# A nanobody against the UPF0235 protein GX563_11115

The starting design is a nanobody (VHH) that sits against the strands and adjoining loops of the UPF0235 protein GX563_11115 from Candidatus Bathyarchaeota.

Target: MSIKETNSGVILSIFVKPNSAKFRIELDGDELVVYATEEPERGKVNKEIIKELTKLFHAPVDLVSGSTSKEKKLFIQGVGVQEVQRLLQK

Starting design: DVQLVESGGGLVQPGGSLRLSCAASESILGLDYLAWYRQGPGEQRELVAVIFSDGTTNYADSVKGRFTISRDNAKNMVYLLMSNLRPEDTAVYYCNRGATAPWGQGTQVTVSS

Modelled complex:
């Protein structure tokens, strides 16, 4: 699934759409889509996603796979699945 | 704080192999997220591989199939086995328990062209 619990946090599996007018996150069924505003070059999108998710979850975020792919996995430290699901519903 | 000290870097030819070691100052048994990062010349630090306490691993796209991360909780060690090395793997490699933890000195890997 797009949200996996670990002993110390959560792994999010996302699909990224760059060059969007506004940063936003949609949960479409089981798929988590992140619309980023930056251009898909030189890690600009990755920096934006890490920054915005750090703000959303009030927790450290690390990109753990997919640095050059639209399909990415991020680790959100120190949060649980239920808290993540609650914050994404907004 | 757990201190992590990297070693095992060196000069290697393209196609070669190298194993990096990360020695922890305290037990890593209770640590979940343990990872290797790297920073190439003029580049930002990037995650290379991660291993969780349940043995789950994730790899950067650029190293999948070539690098293997492992942990030895009894010896308080994390390893990165690098195979089929390329010039673009040239970087300082760091072991850490998350991006917000203090960084060590790293270990230099140079893949000669």
């Amino acid at each position: 699934m797009s949200i996996k619990e670990t002993n110390s946090g959560v792994i999010l599996s996302i699909f990224v759409k760059p060059n969007s007018a506004k940063f936003r996150i949609e949960l479409d069924g089981d798929e988590l889509v992140v619309y980023a505003t930056e251009e898909p070059e030189r890690g600009k999108v990755n920096k934006e996603i890490i920054k915005e998710l750090t703000k959303l979850f009030h927790a450290p975020v690390d990109l753990v796979s997919g640095s050059t792919s639209k399909e990415k996995k991020l680790f959100i430290q120190g949060v649980g699945v239920q808290e993540v699901q609650r914050l994404l519903q907004k | 704080d757990v201190q992590l000290v990297e070693s095992g870097g060196g000069l290697v030819q393209p196609g070669g192999s190298l194993r990096l070691s990360c020695a922890a100052s305290e037990s890593i048994l209770g640590l979940d997220y343990l990872a290797w990062y790297r920073q190439g010349p003029g580049e930002q630090r990037e995650l290379v591989a991660v291993i969780f306490s349940d043995g789950t691993t994730n790899y950067a796209d650029s190293v999948k199939g070539r690098f293997t991360i492992s942990r030895d909780n009894a010896k308080n060690m994390v390893y990165l086995l690098m195979s089929n090395l390329r010039p673009e793997d040239t970087a300082v490699y760091y072991c850490n328990r998350g991006a917000t933890a203090p960084w060590g000195q790293g270990t230099q890997v140079t893949v000669s062209s």

Numbering is sequential along each chain and follows no antibody scheme. In the binder's CDR1, Asp32 meets the target's Thr6–Ser8 loop, while Tyr33 joins framework Tyr37 in hydrogen bonding to target Asp62. CDR2 covers a hydrophobic target patch of Ile11, Val64 and Phe75, and CDR3 touches target Pro60.

All structures here are predicted, and every effect on binding is judged from a model's assessment of the interface, without measurement. Each step edits the template, meaning the best design so far.

Step 1. Binder Asp32, which hydrogen bonds to target Thr6 and Ser8, is changed to Arg. The predicted effect is strongly negative, and the model cannot place the variant reliably. A long, positive side chain probably cannot replace a compact carboxylate that accepts hydrogen bonds from this loop.

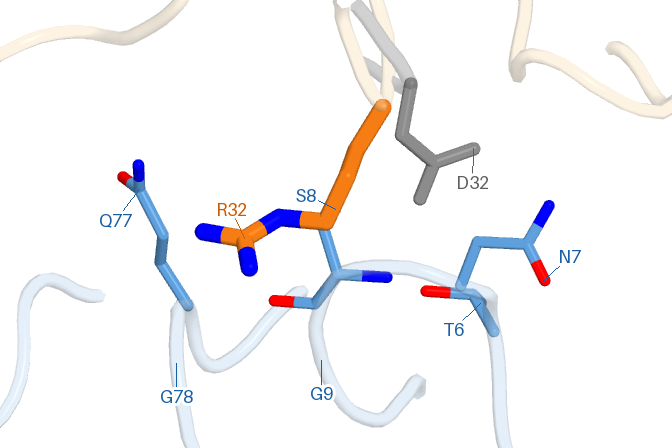
Asp32 to Arg, overlaid on the template's pose, with the old side chain gray, the new one orange and target residues including Thr6, Asn7 and Ser8 blue. Throughout, dashed lines are the polar contacts of just the one model drawn; some don't hold up in repeat predictions, and the text doesn't count them.

Step 2. In CDR2, Asn58 to Ala trims a side chain resting on target Val64. The edit is predicted to be harmless but is not adopted. Alanine still touches Val64, suggesting that the amide adds little.

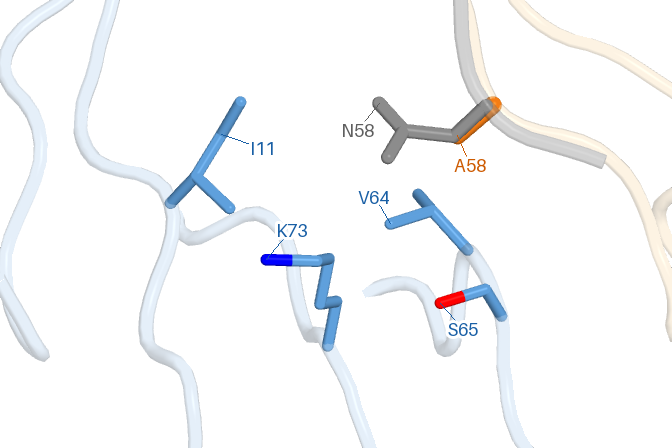
Asn58 to Ala beside target Ile11, Val64, Ser65 and Lys73.

Step 3. Asp32 to Ser puts a hydroxyl in place of the binder's carboxylate at the target's Thr6–Ser8 loop. Computed binding goes down sharply, and no dependable pose emerges. Polarity alone seems insufficient, perhaps because serine lacks aspartate's reach and charge.

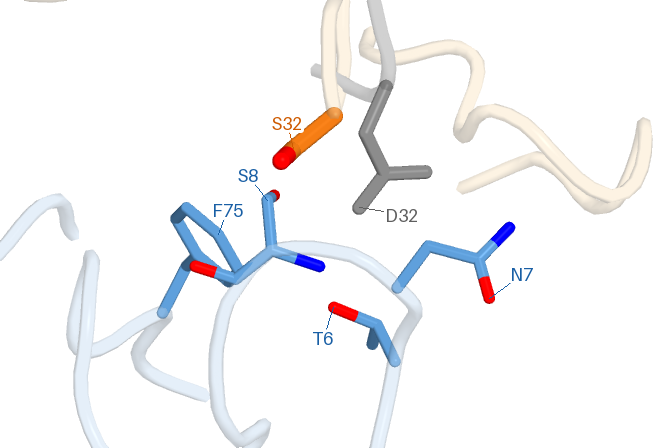
Asp32 to Ser, overlaid on the template's pose, near target Thr6, Asn7 and Ser8.

Step 4. Asp32 to Ala removes the same loop-binding carboxylate, leaving a methyl group. The result is a predicted loss, with the binder's position uncertain. Missing hydrogen bonds are the likely cause, though the contacts do not explain why alanine costs less than serine.

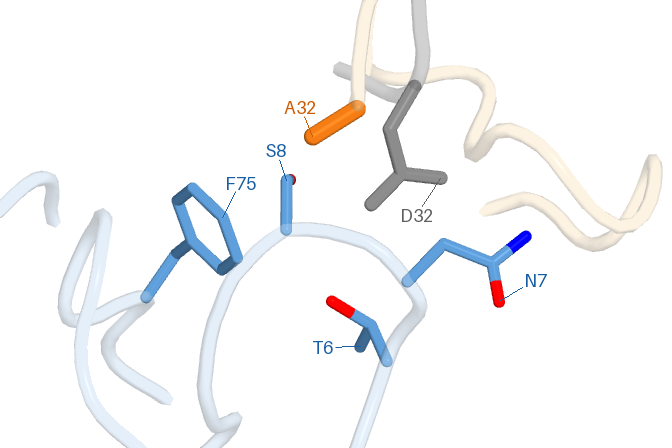
Asp32 to Ala, overlaid on the template's pose, near target Thr6, Asn7 and Ser8.

Step 5. Val50 to Trp enlarges a CDR2 residue lying against target Val64. The modelled interface deteriorates greatly, and new contacts cannot be assigned. There is probably too little room here for an indole ring.

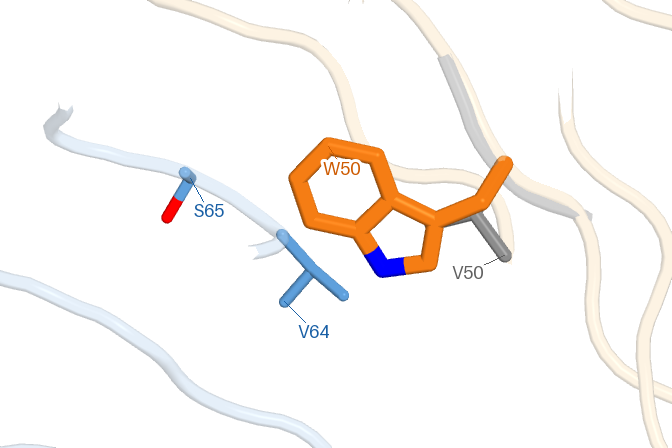
Val50 to Trp, overlaid on the template's pose, beside target Val64 and Ser65.

Step 6. Tyr59 to Arg alters a CDR2 residue that only grazes target Val64 and Ser65. Computed binding is about the same, and the template stays. Arginine remains just as peripheral, which may explain the tolerance. Elsewhere, binder Thr56 loses its hydrogen bond to target Lys4.

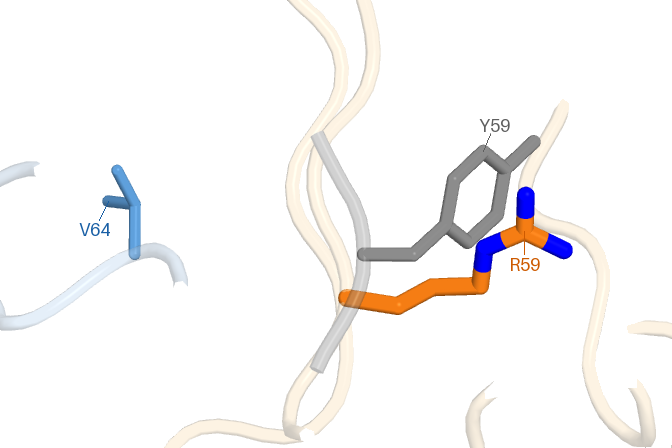
Tyr59 to Arg near target Val64.

Step 7. Binder Asn58, in contact with target Val64, is changed to Trp. A large predicted loss follows, without a trustworthy pose. Since alanine was tolerated, excess bulk is a likelier cause than removal of the amide.

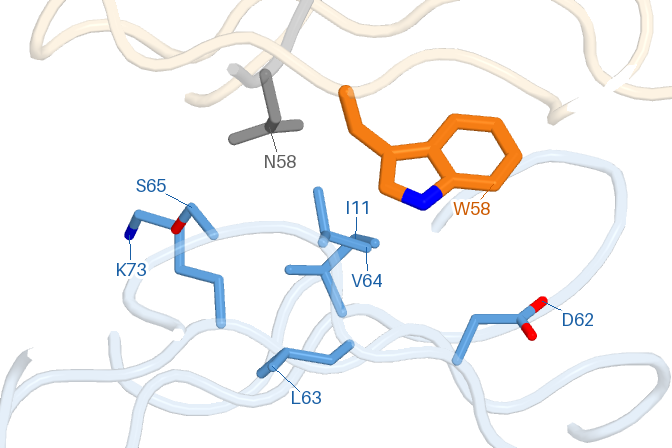
Asn58 to Trp with target Ile11, Val64, Ser65 and Lys73.

Step 8. Phe52 to Ile replaces the CDR2 ring that covers target Thr6, Ile11 and Phe75. This is predicted to be harmful, and the binder's placement becomes doubtful. Isoleucine is hydrophobic but probably cannot reproduce the ring's broad, flat contact.

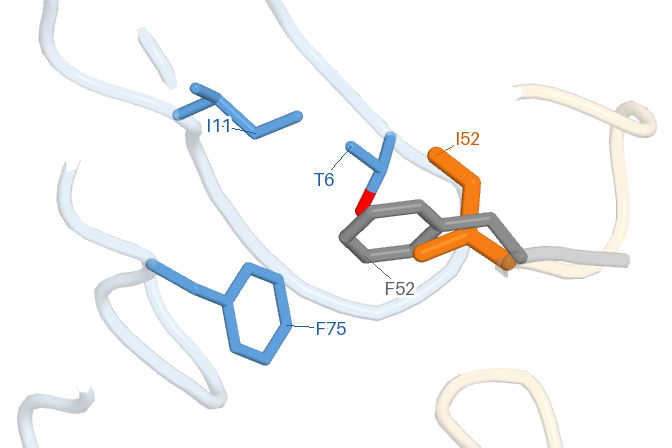
Phe52 to Ile, overlaid on the template's pose, against target Thr6, Ile11 and Phe75.

Step 9. Thr56 to Ala removes a CDR2 hydroxyl that hydrogen bonds to target Lys4. The predicted effect is neutral, so the template keeps threonine. Alanine makes no consistent contact with the target, implying that this bond is dispensable.

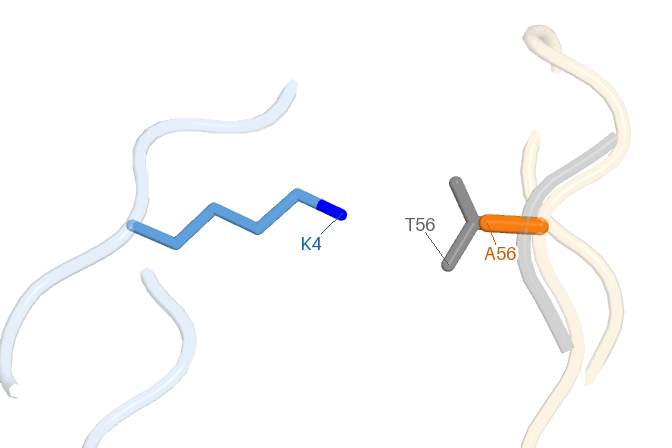
Thr56 to Ala near target Lys4.

Step 10. In CDR3, Ala99 to Pro changes a residue that scarcely reaches target Asp62. Computed binding goes up substantially, and the variant becomes the template. Proline nestles against target Pro60 and Asp62, and the backbone of binder Arg97 gains a hydrogen bond to target Gln77, while binder Thr56 loses its bond to target Lys4. The ring probably adds contact surface and holds CDR3 in a suitable shape.

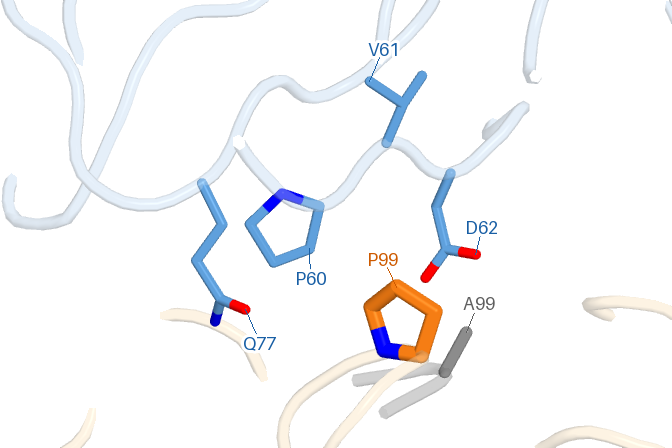
Ala99 to Pro beside target Pro60, Val61, Asp62 and Gln77.

Step 11. Binder Tyr33, which hydrogen bonds to target Asp62 and also lies against Val64 and Phe75, is changed to Ile. The edit is predicted to be very harmful, leaving the arrangement of the complex unresolved. With neither hydroxyl nor ring, isoleucine presumably cannot serve both the acid and the hydrophobic patch.

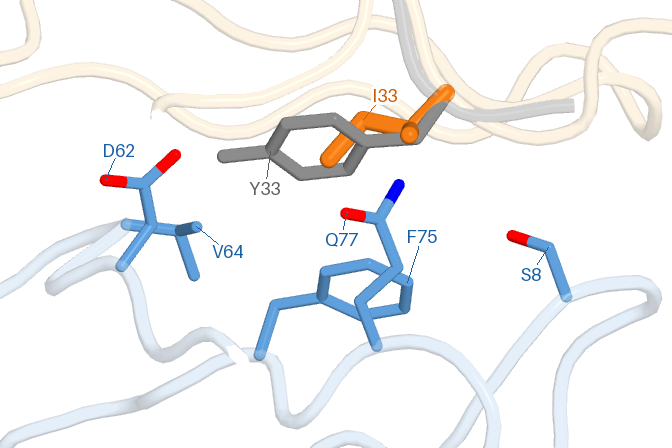
Tyr33 to Ile, overlaid on the template's pose, near target Asp62, Val64 and Phe75.

Step 12. Two binder edits come together, Asp32 to Arg and Ser53 to Asn. The aspartate bonds along the target's Thr6–Ser8 loop, and the CDR2 serine bonds to target Asn7. The modelled interface deteriorates severely, with no reliable contacts to read. Arg32 could account for this, given step 1, so the effect of Asn53 is unknown.

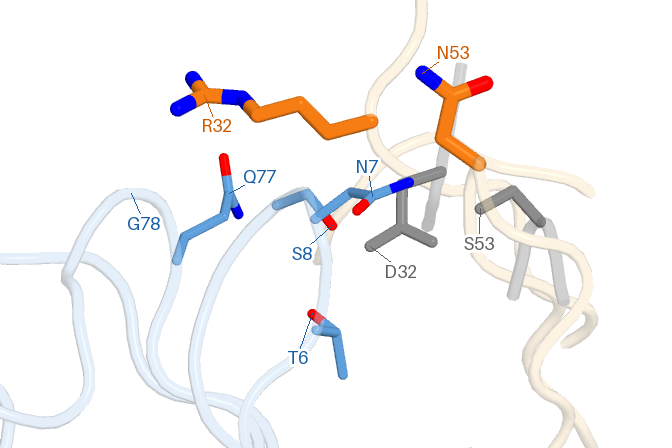
Asp32 to Arg and Ser53 to Asn at target Thr6, Asn7 and Ser8.

Step 13. Phe52 to Met substitutes a flexible chain for the binder's ring on target Thr6, Ile11 and Phe75. The predicted loss is large, and the model finds no convincing placement. Together with isoleucine, this suggests that the patch needs aromatic shape as well as hydrophobicity.

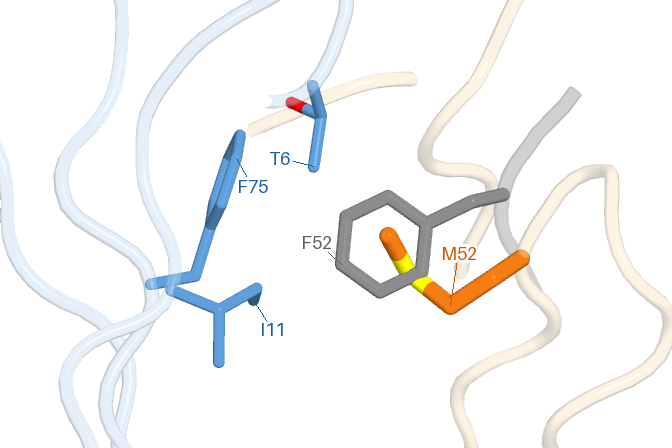
Phe52 to Met against target Thr6, Ile11 and Phe75.

Step 14. Tyr33 to Leu replaces the CDR1 phenol spanning target Asp62, Val64 and Phe75. Computed binding goes down steeply, and the pose is uncertain. Leucine likely shares isoleucine's shortcomings, although neither edit separates the value of the hydroxyl from that of the ring.

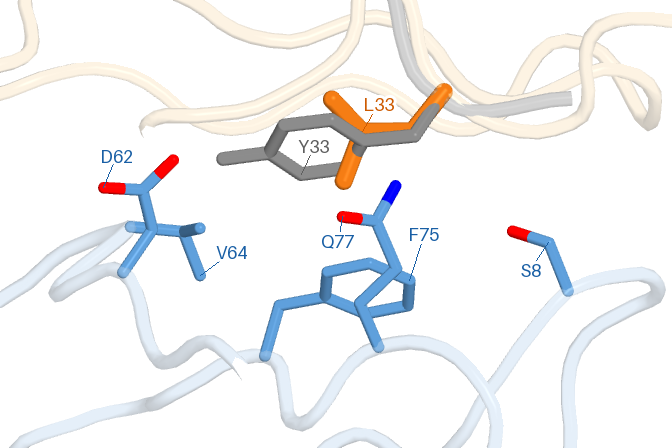
Tyr33 to Leu, overlaid on the template's pose, near target Asp62, Val64 and Phe75.

Step 15. Val50 to Pro and Asn58 to Glu change two CDR2 residues that touch target Val64. The predicted effect is positive, and both edits enter the template. Both new residues keep that contact, and Glu58 also reaches target Ser65 and forms a salt bridge with target Lys73. Binder Asp61 loses a hydrogen bond to the backbone of target Gly66. The charge pair is a plausible contributor, as is stiffening by proline, but neither edit is tested alone.

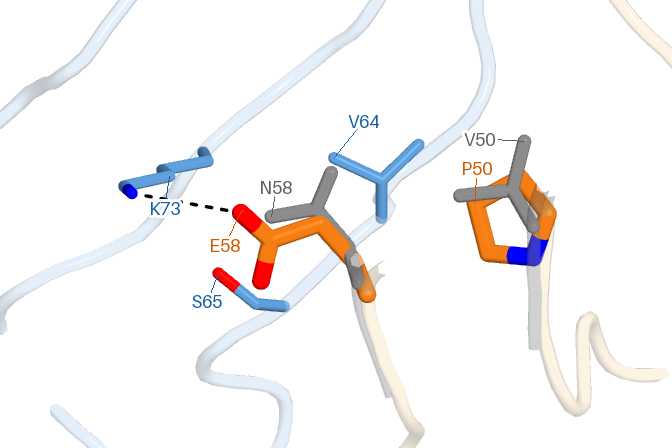
Val50 to Pro and Asn58 to Glu beside target Val64, Ser65 and Lys73.

Step 16. Asp32 to Arg is paired with Pro99 to Ala, changing the binder's contacts with the target's Thr6–Ser8 loop and with its Pro60 and Asp62, respectively. The outcome is a heavy predicted loss, with no well-defined pose. Both edits probably contribute, since steps 1 and 10 separately favor aspartate and proline.

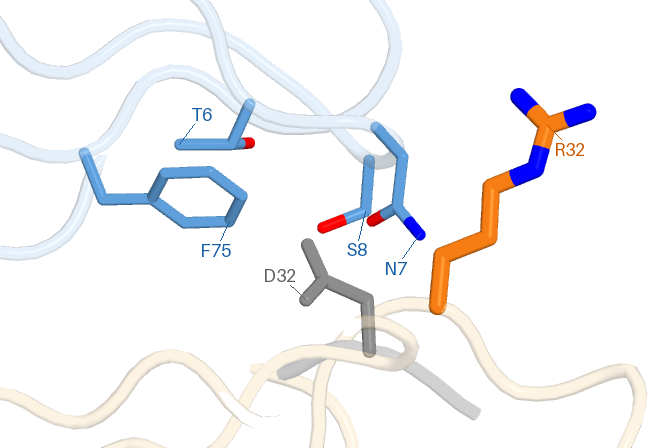
Asp32 to Arg near target Thr6, Asn7, Ser8 and Phe75.

Step 17. Phe52 to Trp enlarges the binder's ring on target Thr6, Ile11 and Phe75. The modelled interface improves, and the edit is kept. Tryptophan retains those contacts and extends to target Val64, so its wider aromatic face likely covers the patch more fully.

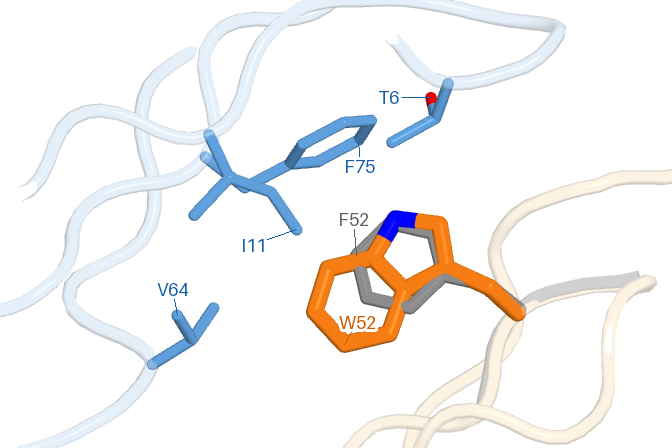
Phe52 to Trp against target Thr6, Ile11, Val64 and Phe75.

The best design comes from step 17 and carries Val50 to Pro, Phe52 to Trp, Asn58 to Glu and Ala99 to Pro. Its interface is confidently modelled, with a large predicted gain over the start.

Final design: DVQLVESGGGLVQPGGSLRLSCAASESILGLDYLAWYRQGPGEQRELVAPIWSDGTTEYADSVKGRFTISRDNAKNMVYLLMSNLRPEDTAVYYCNRGPTAPWGQGTQVTVSS

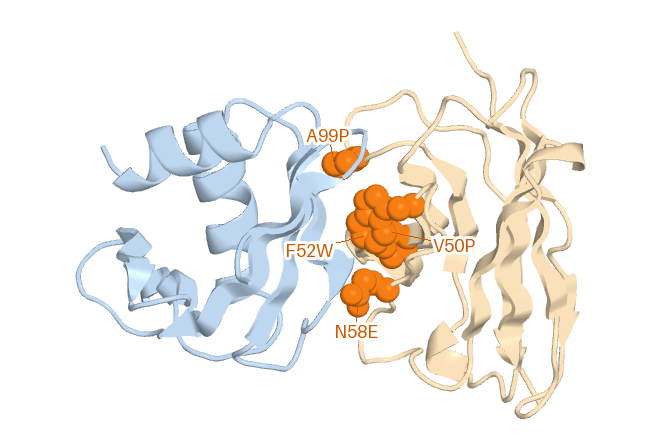
The final complex, with the target pale blue, the binder pale orange and side chains that differ from the start as orange spheres.

Against this target, the predictions favor aromatic cover of the hydrophobic patch, flanked by specific polar contacts. On the binder, that means an aromatic residue at 52, preferably Trp, over target Ile11, Val64 and Phe75; Tyr33 linking that patch to target Asp62; and Asp32 bonding to the target's Thr6–Ser8 loop. They also favor binder Pro99 against target Pro60 and Asp62, and the binder pair of Pro50 and Glu58, with the acid facing target Lys73. Binder positions 56 and 59 tolerate the edits tried. The changes to avoid are Arg, Ser or Ala at 32, aliphatic side chains at 33 or 52, and the bulk of Trp at 50 or 58.